The target is conjugal transfer protein TraB from Actinomycetes: MSSDLVPRPAAAAPAPADGDNRYKAVQNKLRRLGTAMDDATLELESLRRSMQANATRTENVARDIENAGLDGTFVEVTNLVSVALGGAAVQVRRLYDAAQETADLTHETTSTHSQLYGALDDIRSGRREKTPRPGFFNR

The starting antibody Fv, numbered sequentially along its heavy (H:) and light (L:) chains: VH: QVQLVQSGAEVKKPGASVKVSCKASGYTFTSHYMHWVRQAPGQGLEWMGRIFPHDGDTKYAPRLQDRVTMTRDTSTSTVYMELSSLRSEDTAVYYCARLQSGPRAYWGQGTTVTVSS VL: DVVMTQSPLSLPVTLGQPASISCKSSQSLLYYEYTNYLNWFQQRPGQSPRRLIYWADERASGVPDRFSGSGSGTDFTLKISRVEAEDVGVYYCMQNLQDRLTFGQGTRLEIK

Predicted structure:
Amino acid sequence: MSSDLVPRPAAAAPAPADGDNRYKAVQNKLRRLGTAMDDATLELESLRRSMQANATRTENVARDIENAGLDGTFVEVTNLVSVALGGAAVQVRRLYDAAQETADLTHETTSTHSQLYGALDDIRSGRREKTPRPGFFNR
Amino acid sequence: QVQLVQSGAEVKKPGASVKVSCKASGYTFTSHYMHWVRQAPGQGLEWMGRIFPHDGDTKYAPRLQDRVTMTRDTSTSTVYMELSSLRSEDTAVYYCARLQSGPRAYWGQGTTVTVSS
Amino acid sequence: DVVMTQSPLSLPVTLGQPASISCKSSQSLLYYEYTNYLNWFQQRPGQSPRRLIYWADERASGVPDRFSGSGSGTDFTLKISRVEAEDVGVYYCMQNLQDRLTFGQGTRLEIK
């Protein structure tokens, strides 16, 4: 990297080190985003499961109140809570799906960026050396 | 790029068991549900169950729950589906699939399991 | 379980003509007024299925715009505005509102 064997355009003379750092910085940011979205996905799934379980428990409470012959107002209010918890679980599921899609897109972008920019980085940094190095300097 | 690669075709006798593998690559294995779907010759798709590889949580189709077991190995990013007490009706192509409710779905290439006496 | 019923089960179509496939569910797939958990899959001969439509009307990645989905609640439709030869195959609706996924019986699309 710091010792280049390939001639560079005059406008790119300071850019080889800068270009390489920019490429790696973009790659690092994309990987961090993908990882963050994968981590968010796990947290959202845990939350979704908890909300769904609570909706089910609340539904069971409403049924127990009804079977005990208690005032129908208690049954109605308890059912409203169950529906709200189920609805919240659905919203968390939608966030889970969005996080997965973002992670997928990020991983695809990382791969495409590597294919396109990595090849250009190889050319600007010179050729990969065989063992022993051939007489082709990046010059 | 997401890939799901399944184990090869199997021929079994009635009463035996089969274990099909599905190796995942190109994504974080533990963060996504994996489903199993089968298709008998000339028939439609039948959902068998799913596993969440992070903690191994499973849910199975009621028709199959007595005979199916899904497991995973996070170190190899591989999901397994085992179906026991095989019958001729279990002859099918078995797919693993990453089926999220958003824009993307990924399917394995399918594994043909033939049960013949 | 949510029962998914497709019609027709066989659909011969002339190249370049539109096609329409119906899917009905035994329970509403609309949850919290905005999201129908209904999907359409295409299976070409000899291939694994692929998703065409999610959330009843959103096209999946890489799906041509001649495919469209519509409907809400219990009644859903997949439309192909102009059938091409590559569209031959079987089309399935699937619900994922519940943890237990269920598929329709499939609609076989053929060029006549």

All structures and binding outcomes here are computer predictions, not measurements.

## H:Y106K

H:Tyr106, in CDR-H3, only grazes target Asp104 and Glu108. Would the H:Y106K mutant bind better or worse than the starting design, our first template?

Far worse, by prediction. Lysine might seem suited to two acidic neighbors, but the mutant cannot be placed reliably on TraB, so contacts do not explain the drop.

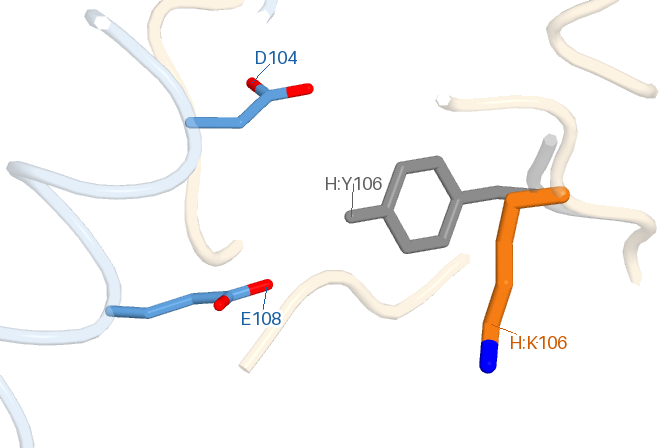
H:Y106K beside target Asp104 and Glu108, with the old side chain gray, the new one orange and target residues blue. Each close-up shows one of several predicted models, with close polar atoms joined by dashes; some don't hold up in repeat predictions, and the text doesn't count them.

## H:S31Y

H:Ser31, in CDR-H1, rests against target Asp38, Thr41 and Leu42. Does H:S31Y reduce binding?

Yes, it reduces predicted binding. No dependable bound arrangement emerges; the tyrosine ring may be too bulky for a position so close to the helix.

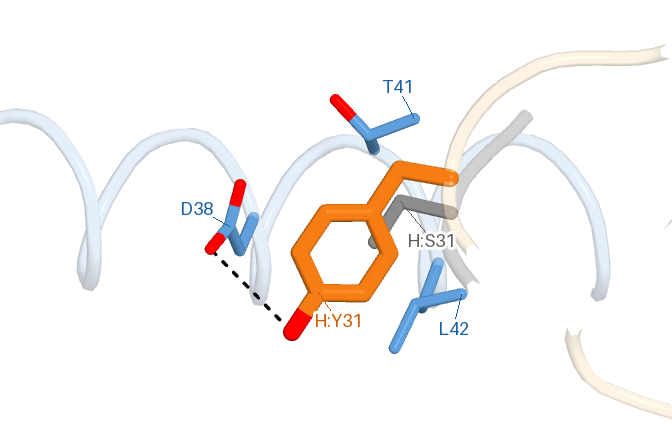
H:S31Y with target Asp38, Thr41 and Leu42.

## H:Y33R

H:Tyr33, in CDR-H1, lies against target Glu45 and hydrogen-bonds to both it and Arg49. Is binding lost with H:Y33R?

Yes, predicted binding declines sharply, and the mutant's placement is uncertain. A tyrosine hydroxyl can partner acidic and basic groups alike, whereas arginine probably repels target Arg49.

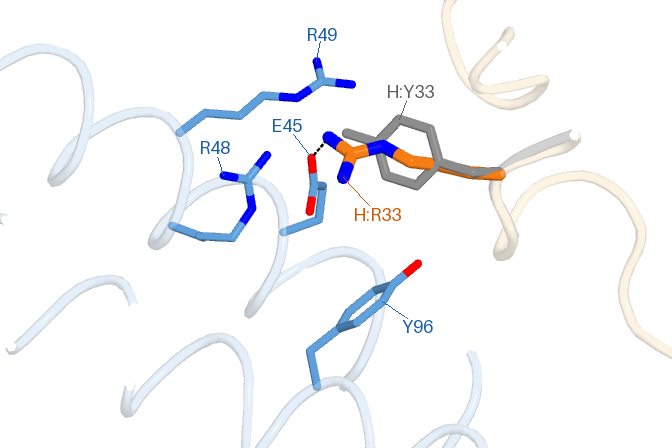
H:Y33R with target Glu45, Arg48, Arg49 and Tyr96.

## H:H32F

H:His32, in CDR-H1, touches target Gln100 and hydrogen-bonds to it. Would H:H32F bind better or worse than the template?

Worse, as modelled. There is no trustworthy structure to inspect, but phenylalanine keeps a ring while giving up hydrogen bonding, which suggests that polarity matters here.

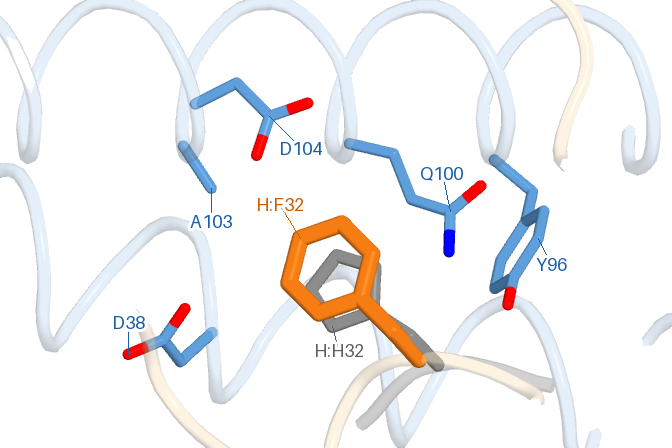
H:H32F with target Tyr96, Gln100 and Asp104.

## L:Y37F

L:Tyr37, in CDR-L1, leans on target Arg93. Does L:Y37F reduce binding?

No, predicted binding holds. Phenylalanine meets the same arginine, so the hydroxyl appears dispensable. The swap is not carried forward.

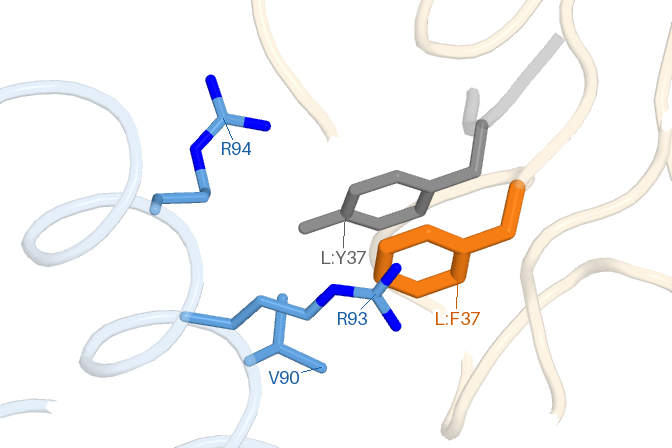
L:Y37F with target Val90, Arg93 and Arg94.

## L:Y31D

L:Tyr31, also in CDR-L1, sits against target Val90. Is binding lost with L:Y31D?

No, predicted binding improves, and this mutant becomes the template. Aspartate still touches Val90, so the contacts leave the gain unexplained. Its negative charge may suit a helix that carries target Arg93 and Arg94, though no salt bridge appears.

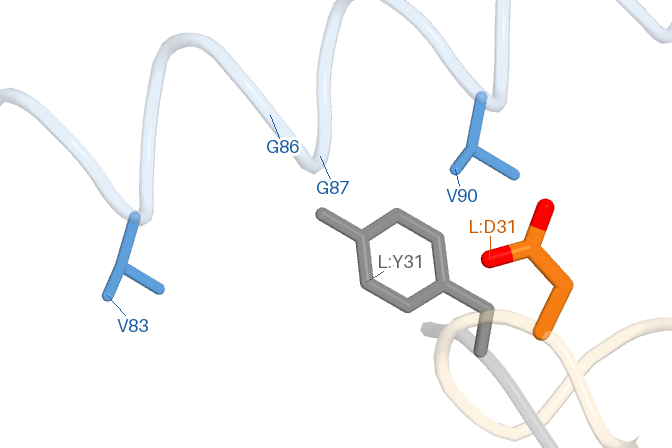
L:Y31D with target Val83, Gly86, Gly87 and Val90.

## L:Y34M

L:Tyr34, in the same loop, also contacts target Val90. Would L:Y34M bind better or worse than the new template?

Neither; the prediction is about the same, and tyrosine stays. Methionine meets target Gln91 instead, while H:Gln100 loses its hydrogen bond to target Gln100. The ring seems inessential at this position.

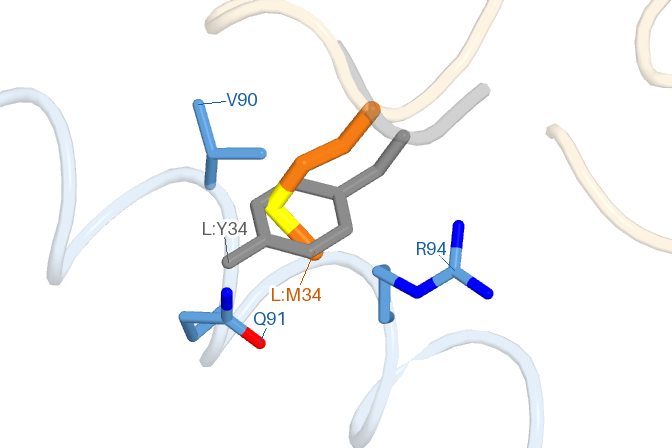
L:Y34M with target Val90, Gln91 and Arg94.

## L:Y34W

L:Y34W puts a larger ring where L:Tyr34 meets target Val90. Does it reduce binding?

No, computed binding holds, and the template is unchanged. Tryptophan touches target Val90 and Arg94 and makes a backbone hydrogen bond to the latter, but the bond between H:Gln100 and target Gln100 again disappears. These changes may cancel, or the position may simply tolerate various large side chains.

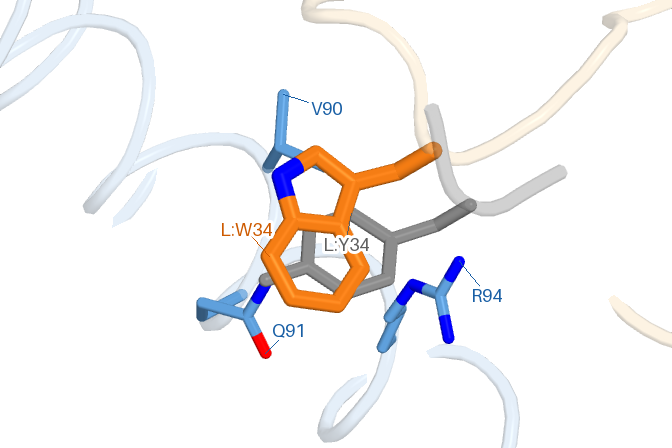
L:Y34W with target Val90, Gln91 and Arg94.

## H:Y33R on the L:Y31D template

In the current template, H:Tyr33 still rests on target Glu45 and hydrogen-bonds to it and Arg49. Is binding lost with H:Y33R in this setting?

Yes, predicted binding declines. Arginine forms a salt bridge with target Glu45 and a hydrogen bond to Tyr96, but it also comes close to target Arg48 and Arg49. Repulsion from these like charges probably outweighs the new attraction.

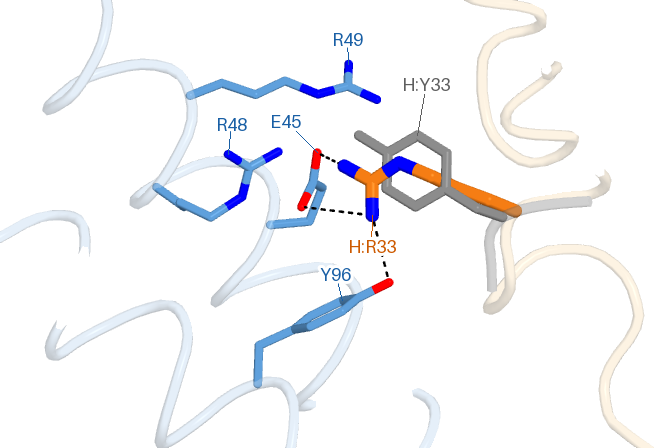
H:Y33R with target Glu45, Arg48, Arg49 and Tyr96.

## H:S31T

H:Ser31 now lies against target Asp38 and hydrogen-bonds to that residue's backbone. Would H:S31T bind better or worse than the template?

Far better, by prediction, and it becomes the new template. Threonine nestles against target Asp38 and Leu42, while its backbone hydrogen-bonds to target Tyr96 and Gln100. Nearby, H:Thr28 gains a hydrogen bond to target His107, and H:His32 switches its bond from target Gln100 to Asp104. H:Asp57 also settles against target Arg49.

The extra methyl group plausibly fills a small space beside Leu42 and seats the whole loop better, where tyrosine would be too large.

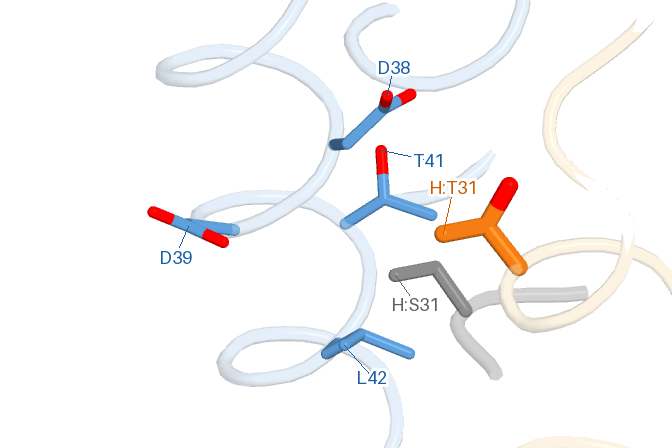
H:S31T with target Asp38, Asp39, Thr41 and Leu42.

## L:N96G

L:Asn96, in CDR-L3, hydrogen-bonds through its backbone to target Arg93. Does L:N96G reduce binding?

No, binding is expected to hold. Glycine makes the same backbone bond, so the side chain probably contributes little. The template keeps asparagine.

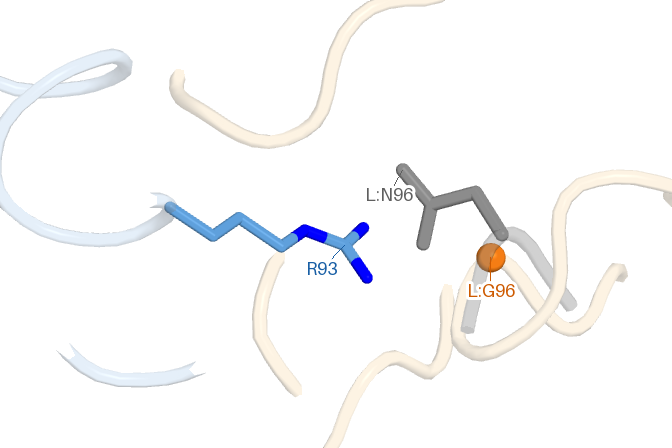
L:N96G with target Arg93.

## H:F52Y

H:Phe52, in CDR-H2, lies across target Leu42, Glu45 and Arg49. Is binding lost with H:F52Y?

Yes, modelled binding declines. Tyrosine keeps the contacts with Glu45 and Arg49 but leaves Leu42. H:Asp57 trades close packing for a salt bridge with target Arg49, and H:Ser101 loses its hydrogen bonds to target Arg93 and Asp97. The added hydroxyl may push the ring off its hydrophobic partner and disturb the neighboring loop.

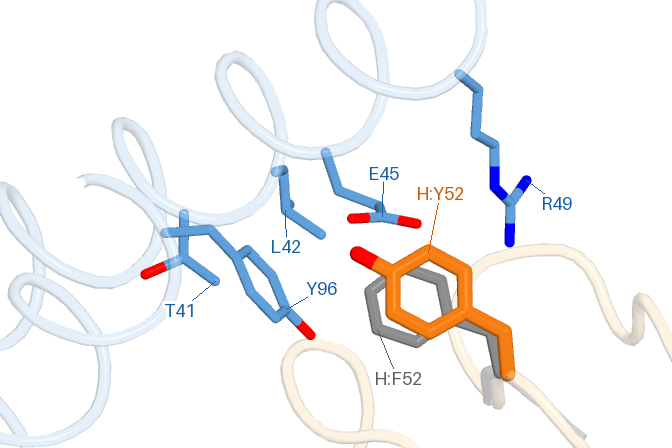
H:F52Y with target Leu42, Glu45 and Arg49.

## H:F52I

H:F52I replaces the same ring, spanning target Leu42, Glu45 and Arg49, with a branched hydrophobic side chain. Would this mutant bind better or worse than the template?

Far worse, as computed. Isoleucine only brushes Arg49, and hydrogen bonds vanish between H:Thr28 and target His107, H:His32 and target Asp104, and H:Tyr33 and target Arg49. Hydrophobicity alone seems insufficient without the reach and flat face of phenylalanine.

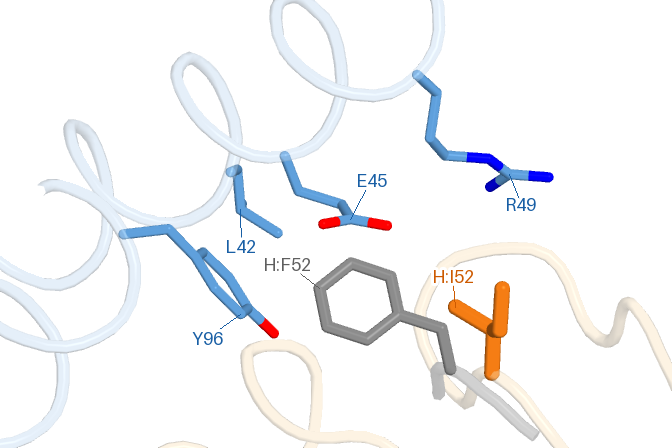
H:F52I with target Leu42, Glu45, Arg49 and Tyr96.

## H:H32N

H:His32 now touches target Gln100 and hydrogen-bonds to target Asp104. Does H:H32N reduce binding?

No, predicted binding holds, and histidine stays. Asparagine hydrogen-bonds to target Gln100, H:Arg104 gains a salt bridge with target Asp104, and L:Tyr32 loses its bond to the backbone of target Gly87. Set beside the phenylalanine result on the earlier template, this suggests that hydrogen bonding matters more here than a ring.

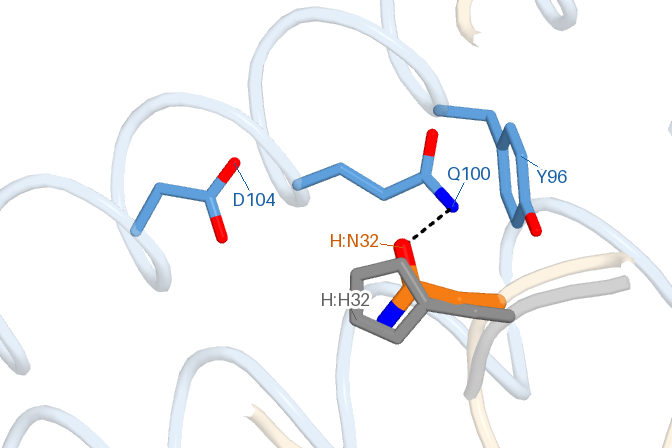
H:H32N with target Tyr96, Gln100 and Asp104.

## What the predictions favor

The best design is L:Y31D+H:S31T. It is predicted to bind far better than the start, with moderate confidence in the modelled interface.

Its sequence: VH: QVQLVQSGAEVKKPGASVKVSCKASGYTFTTHYMHWVRQAPGQGLEWMGRIFPHDGDTKYAPRLQDRVTMTRDTSTSTVYMELSSLRSEDTAVYYCARLQSGPRAYWGQGTTVTVSS VL: DVVMTQSPLSLPVTLGQPASISCKSSQSLLDYEYTNYLNWFQQRPGQSPRRLIYWADERASGVPDRFSGSGSGTDFTLKISRVEAEDVGVYYCMQNLQDRLTFGQGTRLEIK

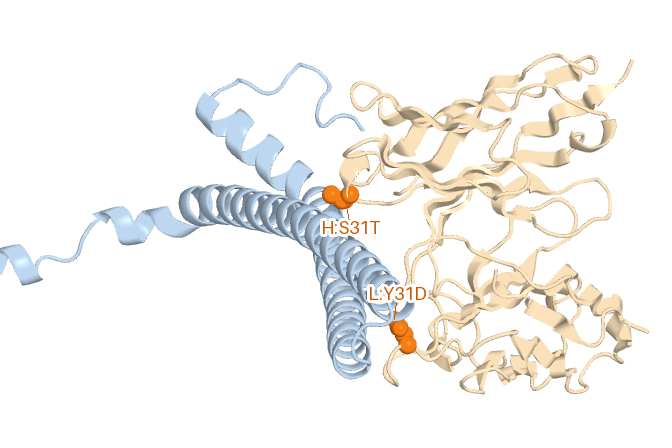
The final complex, with TraB pale blue, the antibody pale orange and the L:Y31D+H:S31T side chains as orange spheres.

On this helical surface, the predictions favor a close fit around target Asp38 and Leu42: small, branched threonine at H:31, a hydrogen-bonding side chain at H:32 and phenylalanine at H:52. Neutral H:Tyr33 suits the mixed charges of target Glu45 and Arg49.

Charge pairs also support the modelled interface, although no swap tests them directly. H:Asp55 meets target Arg49, H:Arg98 meets target Asp104, and H:Arg104 meets target Glu101 and Glu108.

The light chain, near target Val90 and Arg93, appears more forgiving. Aspartate is favored over tyrosine at L:31, while L:34, L:37 and L:96 tolerate the swaps tried.

The predictions argue against a bulky ring at H:31, a nonpolar ring at H:32, arginine at H:33, tyrosine or isoleucine at H:52, and lysine in place of H:Tyr106.